# Side-chain recognition between a minibinder and ribosome-binding factor A

The target was bacterial ribosome-binding factor A.

Target sequence: MKHKRSDKVAETIHTTISTILSRGLNDPRIGFVTITGVEVTDDLHLARIFFTVIGDEAAKKSSEAGLNSAARFIRHELGKVLKMRYTPDILFKYDHSQEYGQRIDDLLREVGTGNDGNDSEDR

Starting minibinder sequence: SGRQKRIIEMAKENAETAKKLNPFFAKVFERFVRAFRKAFKRGDKERFRQAAELFFSFAEVFEGYAERNRHVRLAQQ

Computed backbone of the complex, before any changes:
């Protein structure tokens, strides 16, 4: 199946931003961030960049603020890679799906720790 | 029951699909598989029902995640 151009741009953005973050930004507000998805609008004007961060609510807020304050710099770096007539605007959004998954995992472990007799399921 | 066995197979299928996208989501589906098998083996219908309720809720969230990652790769997968 042929990919839409927005999907191909999203893939390049995902890779490039992950590289930028792994090298580090000079912003102490940004914690241990993982990019969990990239959506690009069909008109290619906006890229929503989903992320998670290790830590508490303070780490989440701090990282989101740092990432969005760096959005202009990151967009400039993306322009060098994408070579498009218009580089998409960048918006970082926290990805709540992994938090929900962690909550589910915790609930399932709590149910399993009732020691109901199958130790291969124990964690 | 046949419905319970079908739900276990759905959880296994979702775990395999999730491995291609995000190992953490795969881990959660694998824990569902273990929880379902444990409840099924013991005939604990209430625990199976509770796990199934959570499973379908999480499966919906995973569908949204998979859509956001159709053609995107993580640098640290």
């Amino acid at each position: 199946m042929k990919h839409k151009r927005s999907d191909k741009v999203a893939e390049t953005i995902h890779t490039t931003i992950s590289t930028i973050l792994s090298r580090g930004l000079n912003d102490p507000r940004i914690g241990f961030v993982t990019i969990t998805g990239v959506e690009v609008t069909d008109d290619l004007h906006l890229a929503r960049i989903f992320f998670t961060v290790i830590g508490d609510e303070a780490a989440k807020k701090s990282s989101e603020a740092g990432l969005n304050s760096a959005a202009r710099f990151i967009r400039h770096e993306l322009g060098k890679v994408l070579k498009m007539r218009y580089t998409p605007d960048i918006l970082f959004k926290y990805d709540h799906s992994q938090e929900y998954g962690q909550r589910i995992d915790d609930l399932l472990r709590e149910v399993g720790t009732g020691n109901d007799g199958n130790d291969s399921e124990d964690r | 029951s046949g419905r319970q066995k079908r739900i276990i197979e759905m959880a296994k299928e979702n775990a395999e699909t999730a491995k291609k996208l995000n190992p953490f989501f795969a881990k959660v589906f694998e824990r569902f598989v273990r929880a379902f098998r444990k409840a099924f083996k013991r005939g604990d219908k209430e625990r199976f029902r509770q796990a199934a309720e959570l499973f379908f809720s999480f499966a919906e969230v995973f569908e949204g995640y998979a859509e956001r990652n159709r053609h995107v790769r993580l640098a640290q997968q």

All structures and outcomes described here were predicted by computation, and none was measured in an experiment.

## The contact with the target helix around Ile104

The first trial changed phenylalanine 32 to tryptophan and arginine 42 to leucine, both in the binder's second helix. With these mutations made, the starting design remained the better predicted binder. Phe32 had rested against target Ile104 and Leu108, and Arg42 had formed a salt bridge with Asp116 in a target loop. The variant could not be placed reliably, and either the larger ring or the missing charge may have been responsible.

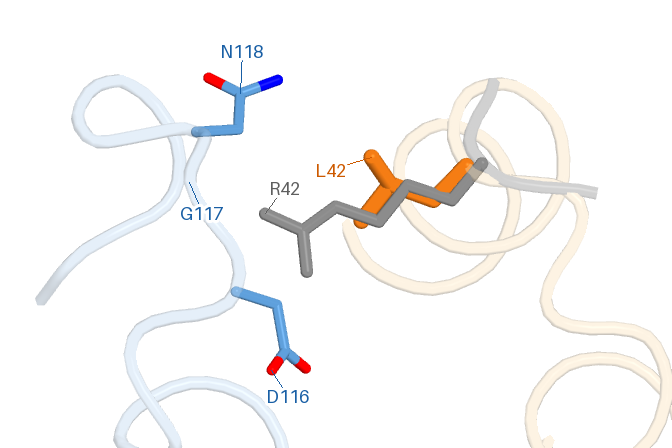
Arginine 42 to leucine near target Asp116 and Asn118, superimposed on the earlier pose, with the old side chain gray, the new one orange and target residues blue. Each close-up shows one of several predicted models, with close polar atoms joined by dashes; the description keeps to bonds found in a majority of the models.

The second trial changed phenylalanine 58 to methionine in the binder's third helix, giving what was predicted to be a far poorer binder than the start. The ring had lain against target Tyr100 and Gly101. No dependable pose emerged with methionine, which suggested that a flexible chain could not replace the flat ring in this design.

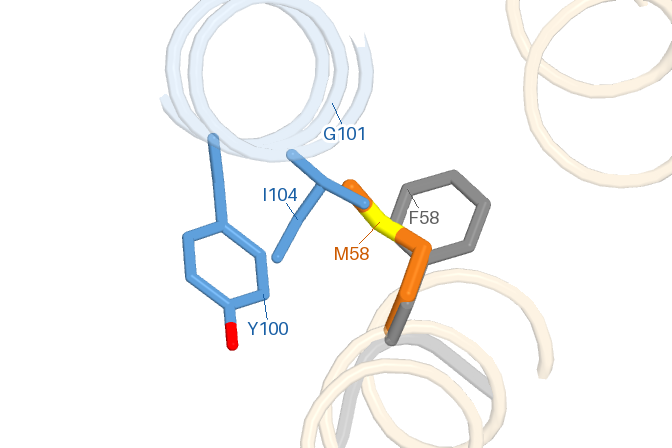
Phenylalanine 58 to methionine, superimposed on the earlier pose, with target Tyr100, Gly101 and Ile104.

In the third trial, phenylalanine 24 to tyrosine in the second helix had a strongly detrimental effect on predicted affinity. Phe24 had covered target Gln98, Gly101 and Gln102, where the glycine leaves the helix backbone exposed. Tyrosine adds only a hydroxyl, yet the binder's placement became uncertain. The site may have lacked either room or a hydrogen-bonding partner for that group.

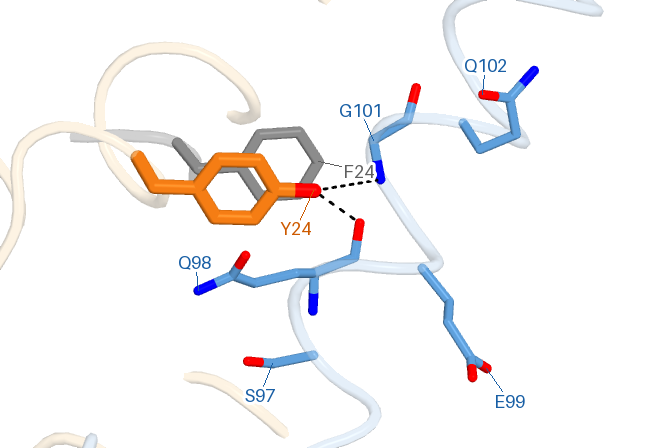
Phenylalanine 24 to tyrosine beside target Gln98, Gly101 and Gln102.

## Charges near the target's Asp7 and Glu39

The fourth trial, arginine 70 to valine in the third helix, pushed computed binding sharply downward. Arg70 had made a salt bridge with target Asp7 while lying near the like charge of target Lys4. Valine could take part in neither interaction, and the complex was left poorly defined. The attraction had probably outweighed the repulsion, although valine's modest tendency to form helices may also have mattered.

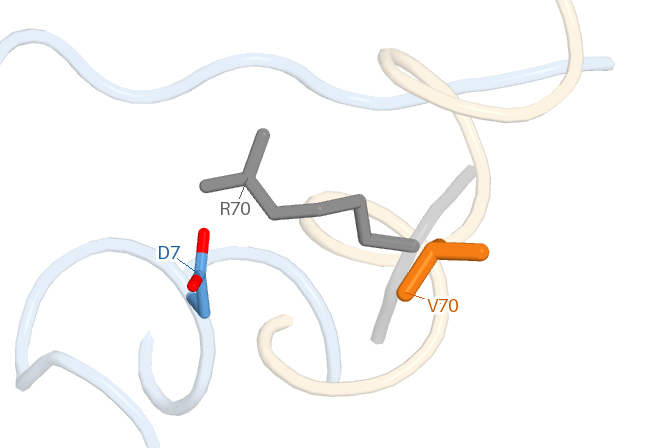
Arginine 70 to valine, overlaid on the earlier pose, with target Asp7.

For the fifth trial, glutamate 67 to lysine in the third helix, the model expected binding to rise. Glu67 had made no consistent contact, whereas Lys67 just reached Glu39 on a target strand. So light a touch pointed to an electrostatic benefit, since a positive charge had replaced a negative one near an acidic side chain. The mutation was carried forward, and this variant became the best design so far.

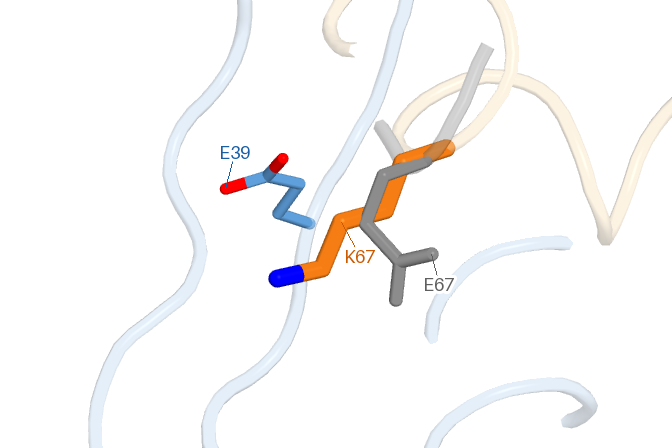
Glutamate 67 to lysine beside target Glu39.

## Polar contacts at the target's Asp105 and His14

The sixth trial combined phenylalanine 24 to glutamine with arginine 31 to lysine, both in the second helix. By the model's reckoning, the variant was a weaker binder than the best design so far. Gln24 only grazed target Gln98, abandoning most of the ring's footprint. Lys31 kept the salt bridge to target Asp105 but lay against Ile104 instead of Leu108 and Arg109.

The binder also shifted, bringing its Val28 onto target Tyr100 and its Ala35 onto target Ile104 and Leu108. In exchange, binder Lys27 lost its salt bridge to target Asp105, Phe32 left target Leu108, and Phe58 left target Gly101. The cost could not be divided between the two mutations.

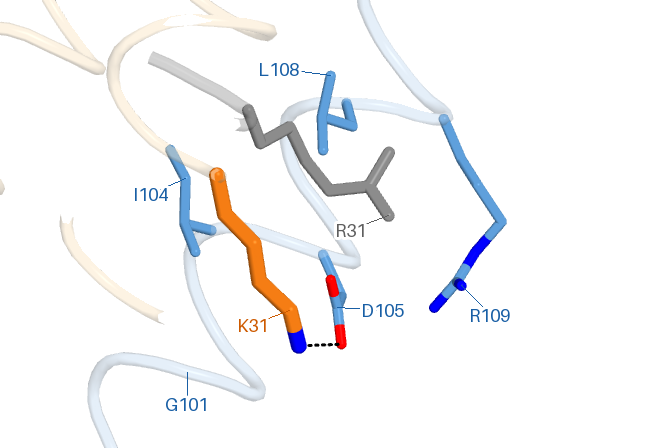
Arginine 31 to lysine among target Ile104, Asp105, Leu108 and Arg109.

When the seventh trial changed arginine 31 to leucine, the best design so far remained much the better predicted binder. Leucine removed the like-charge pairing with target Arg109, but also the salt bridge with target Asp105, and no reliable arrangement was found. A purely hydrophobic side chain was apparently a poor partner for the aspartate.

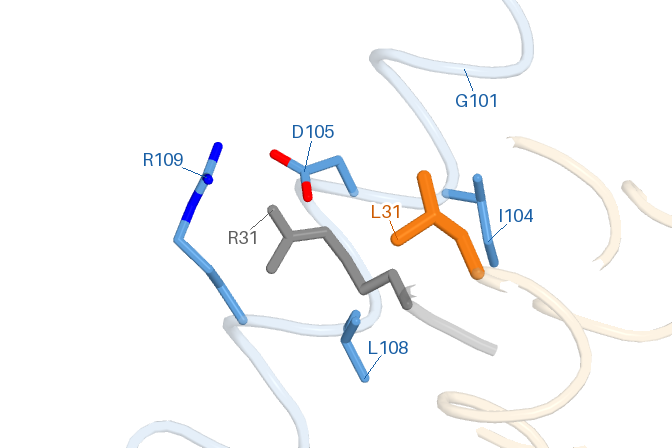
Arginine 31 to leucine near target Asp105, Leu108 and Arg109.

The eighth trial changed valine 72 to histidine, late in the third helix, and gave a poorer predicted binder than the best design so far. Val72 had only brushed target His14, whereas His72 lay against it and formed a hydrogen bond. These contacts did not explain the decline. In general, a new hydrogen bond need not repay the cost of stripping water from its partners.

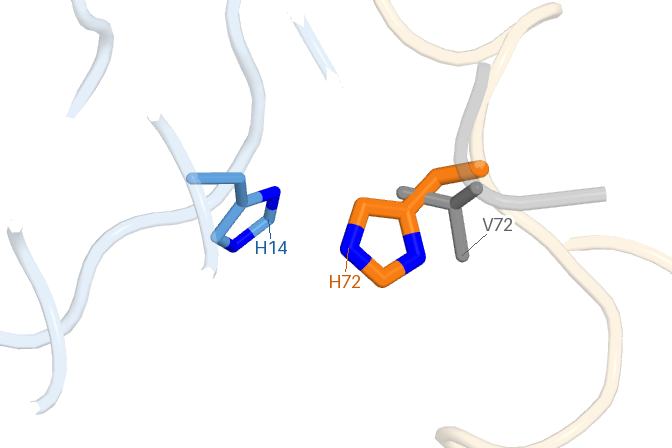
Valine 72 to histidine beside target His14.

## The flanking loop and strand of the target

In the ninth trial, arginine 31 to tyrosine and arginine 42 to isoleucine together had a severely detrimental effect on computed affinity. In the best design so far, Arg31 was paired with target Asp105, while Arg42 made only glancing contact with target Asn118. The variant had no trustworthy pose. Loss of the charge at position 31 would fit the leucine result, but this trial isolated neither mutation.

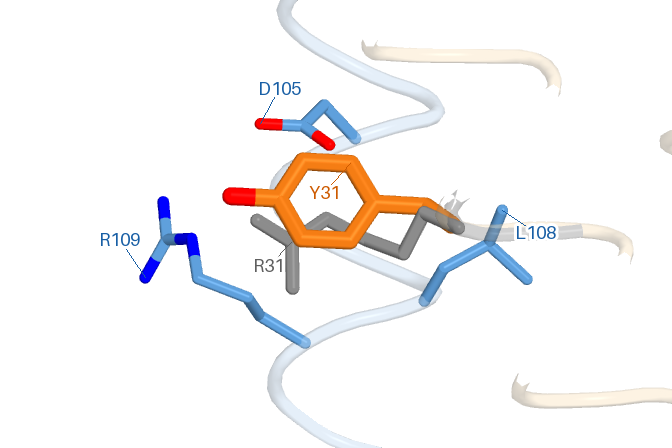
Arginine 31 to tyrosine, superimposed on the earlier pose, with target Asp105, Leu108 and Arg109.

The tenth trial, asparagine 69 to aspartate in the third helix, drove predicted binding steeply downward. Asn69 had been hydrogen-bonded to the backbone of Thr36 on a target strand. Aspartate has nearly the same shape, but it ordinarily cannot donate a hydrogen bond and is costly to bury. Either property might explain why the binder no longer found a definite position.

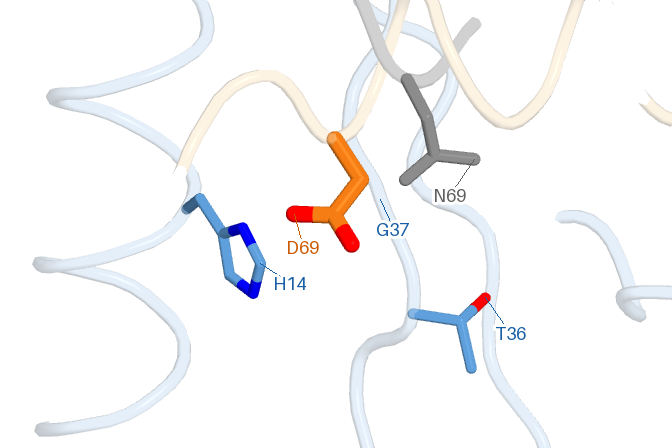
Asparagine 69 to aspartate near target His14, Thr36 and Gly37.

For the eleventh trial, arginine 42 to tyrosine with arginine 47 to valine, the model expected binding to fall a long way. Arg42 had merely skimmed target Asn118, but Arg47, in the third helix, held the salt bridge to target Asp116 in the best design so far. The variant's placement was unresolved. Removing positive charge beside this acidic loop was a plausible cause, though the share of each mutation remained unknown.

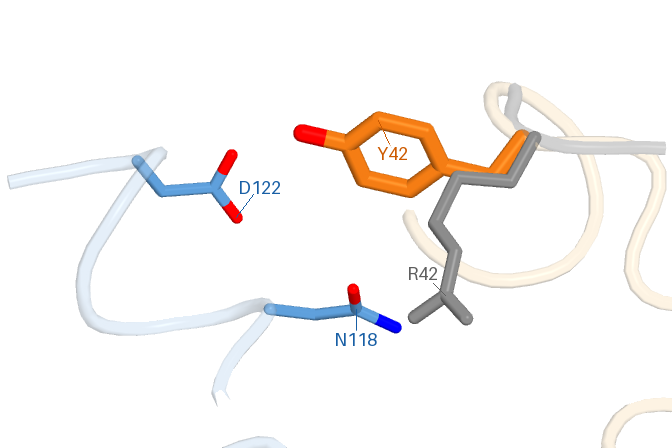
Arginine 42 to tyrosine, overlaid on the earlier pose, with target Asn118 and Asp122.

The twelfth trial changed tyrosine 65 to tryptophan in the third helix, and the model judged the variant a much weaker binder than the best design so far. Tyr65 had leaned on target Thr36. Tryptophan gave no dependable complex, perhaps because its wider ring system could not fit against the strand.

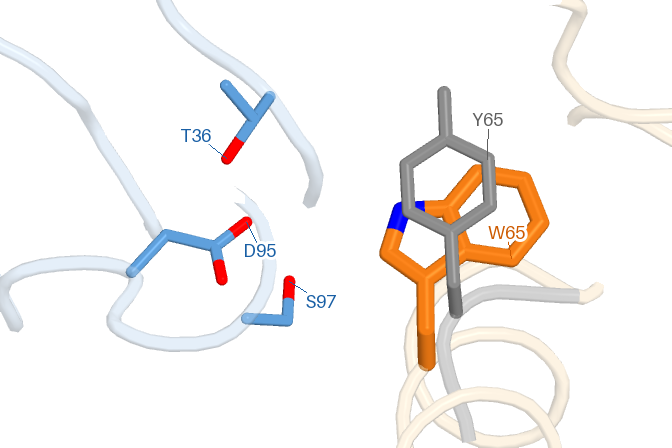
Tyrosine 65 to tryptophan among target Thr36, Asp95 and Ser97.

## The target surface from Gln98 to Asp116

When the thirteenth trial changed arginine 31 to lysine on its own, the best design so far was still the better predicted binder. Lys31 preserved the salt bridge to target Asp105 and touched Ile104 and Leu108, but the binder moved. Its Phe24 slid from target Gly101 and Gln102 toward Ser97, and its Lys27 lost the salt bridge to target Asp105, although its Arg47 gained one with target Glu110. Lysine fared better than leucine had, suggesting that charge mattered here and that arginine's reach or flat guanidinium group contributed something further.

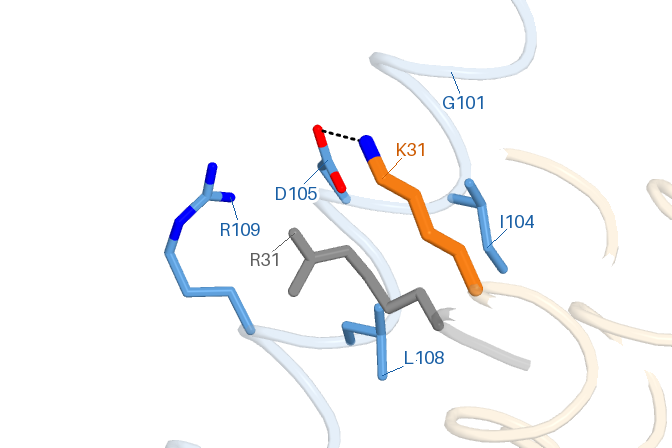
Arginine 31 to lysine with target Ile104, Asp105, Leu108 and Arg109.

The fourteenth trial, valine 28 to serine in the second helix, moved modelled binding downward. Val28 had sat against target Gly101 and Ile104, whereas serine scarcely reached Ile104. Binder Lys27 lost its salt bridge to target Asp105, Arg31 lost its packing against that residue, and binder Arg68 lost a main-chain hydrogen bond to target Val38. The small polar side chain probably left a nonpolar site underfilled and loosened the wider interface.

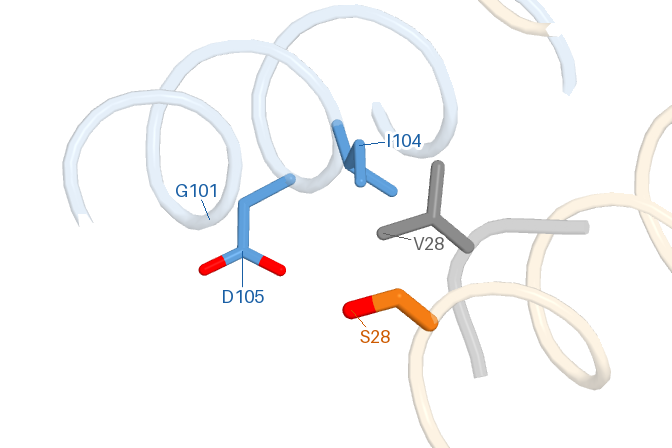
Valine 28 to serine near target Gly101, Ile104 and Asp105.

In the fifteenth trial, the predicted effect of phenylalanine 24 to lysine on affinity was a large loss. A flexible, charged chain replaced the ring that had covered target Gln98, Gly101 and Gln102, and the binder could not be positioned with confidence. That uncharged patch presumably offered little compensation for burying an ammonium group.

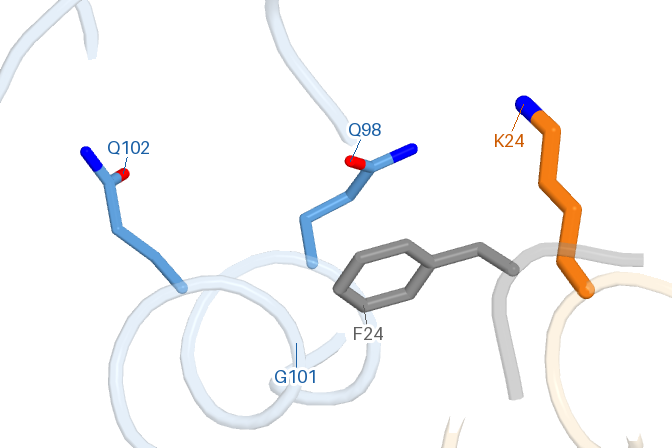
Phenylalanine 24 to lysine beside target Gln98, Gly101 and Gln102.

The sixteenth trial, phenylalanine 24 to histidine, pushed computed binding far downward. Histidine offered a flat ring to the same patch, but a smaller and more polar one, and the pose was again uncertain. Every replacement tried at this position had added polarity, so the surface over target Gly101 appeared to prefer a wholly nonpolar partner.

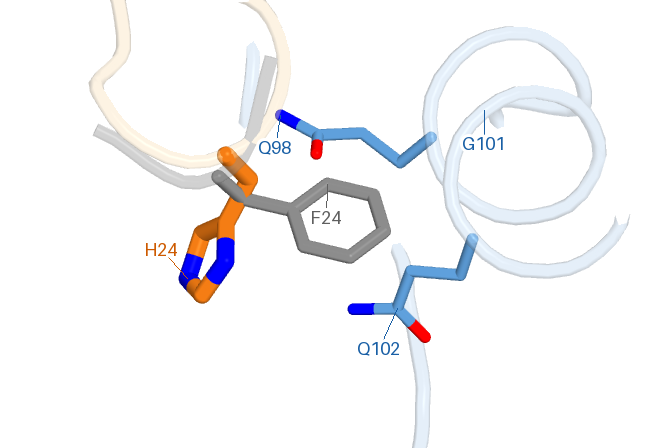
Phenylalanine 24 to histidine with target Gln98, Gly101 and Gln102.

For the seventeenth trial, arginine 47 to alanine, the model expected binding to drop sharply. Alanine could not maintain the salt bridge with target Asp116, and no well-defined complex resulted. This single mutation suggested that losing Arg47 could have been enough to account for the eleventh trial as well.

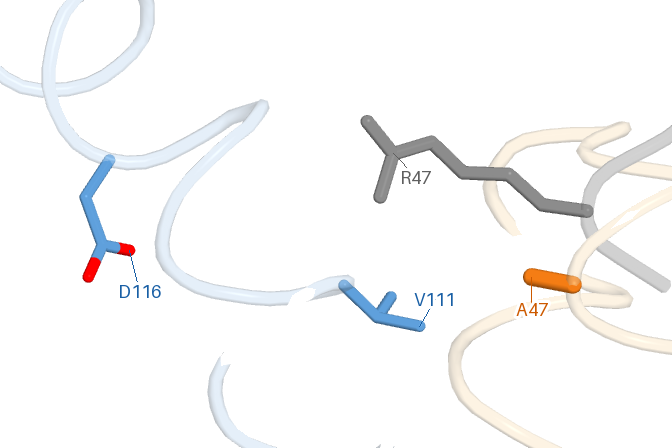
Arginine 47 to alanine near target Val111 and Asp116.

The eighteenth trial changed valine 28 to leucine, and by the model's estimate the variant was a far stronger binder than the best design so far. Leu28 kept valine's contacts with target Gly101 and Ile104 and extended to Asp105. Elsewhere, binder Asn22 gained a hydrogen bond to target Gln98, Gln50 met target Val111, and Leu54 met target Leu108.

Binder Lys27 gave up its salt bridge to target Asp105, Arg31 its packing there, and Ser57 its hydrogen bond to target Tyr100. Taken with the serine result, the gain suggested that filling this site with more hydrocarbon outweighed those losses. Leu28 was carried forward alongside Lys67.

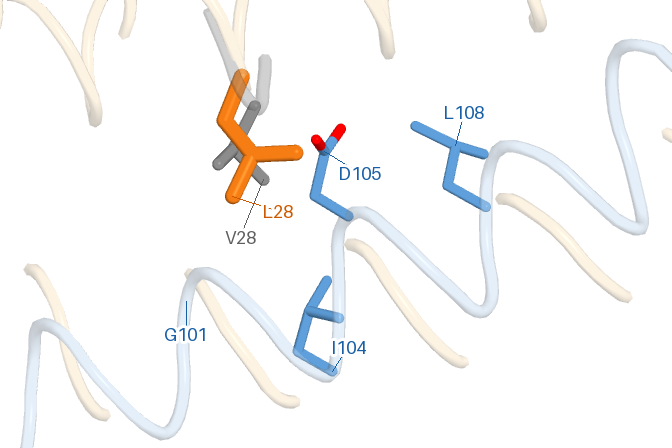
Valine 28 to leucine among target Gly101, Ile104, Asp105 and Leu108.

The nineteenth trial changed phenylalanine 58 to methionine and arginine 73 to leucine, both in the third helix. With these mutations made, the variant was predicted to bind better than the best design so far, and both were kept. Met58 retained the ring's contacts with target Gly101 and Ile104 but not Tyr100. Leu73 settled against target Met1, where arginine had made no lasting contact, and binder Asn22 lost its hydrogen bond to target Gln98.

Methionine alone had been very unfavorable in the starting design. The new nonpolar contact at position 73 may have offset its cost, or Leu28 and Lys67 may have made the interface more tolerant of it. Neither mutation could be credited separately.

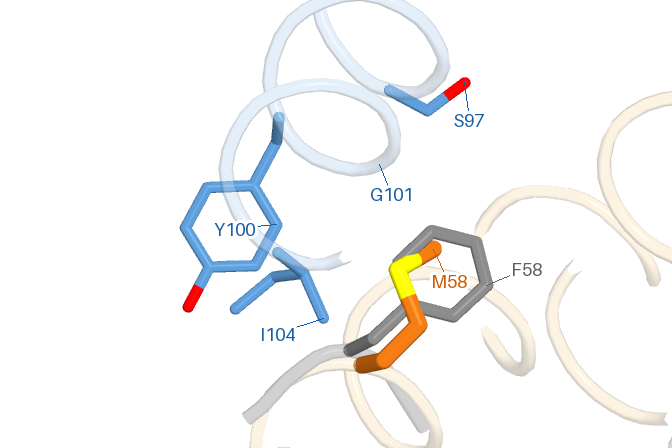
Phenylalanine 58 to methionine near target Ser97, Tyr100, Gly101 and Ile104.

## The interface as a whole

The best design overall carried valine 28 to leucine, phenylalanine 58 to methionine, glutamate 67 to lysine and arginine 73 to leucine. It ranked far above the start in predicted binding, and its interface was modelled with confidence.

Final minibinder sequence: SGRQKRIIEMAKENAETAKKLNPFFAKLFERFVRAFRKAFKRGDKERFRQAAELFFSMAEVFEGYAKRNRHVLLAQQ

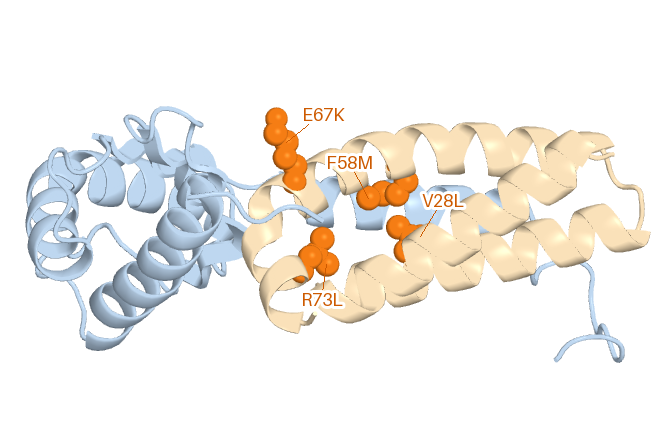
The whole final complex, with the target pale blue, the binder pale orange and the side chains that differ from the start shown as orange spheres.

The predictions favored a nonpolar binder face against the target helix around Gly101, Ile104 and Leu108. Phenylalanine was preferred at binder position 24 and leucine at 28, with Phe32, Leu54 and Val61 completing the face. Position 58 held a large hydrophobic residue, though methionine was favored only in the company of the other retained mutations.

Around this face, the predictions favored positive binder side chains opposite target carboxylates: Arg31 at Asp105, Lys67 at Glu39 and Arg70 at Asp7. Arginine was also preferred at binder position 47, near the acidic loop, although in the final complex it lay against target Val111 while binder Arg42 paired with target Asp116. At target Thr36, the preference was for a neutral amide at binder position 69, and for tyrosine over tryptophan at 65.

The mutations to avoid, by these predictions, were polar side chains at binder positions 24 and 28, uncharged replacements for the arginines at 31, 47 and 70, and an acid at 69. Even lysine at 31, which kept a salt bridge, and histidine at 72, which added a hydrogen bond, lowered predicted binding.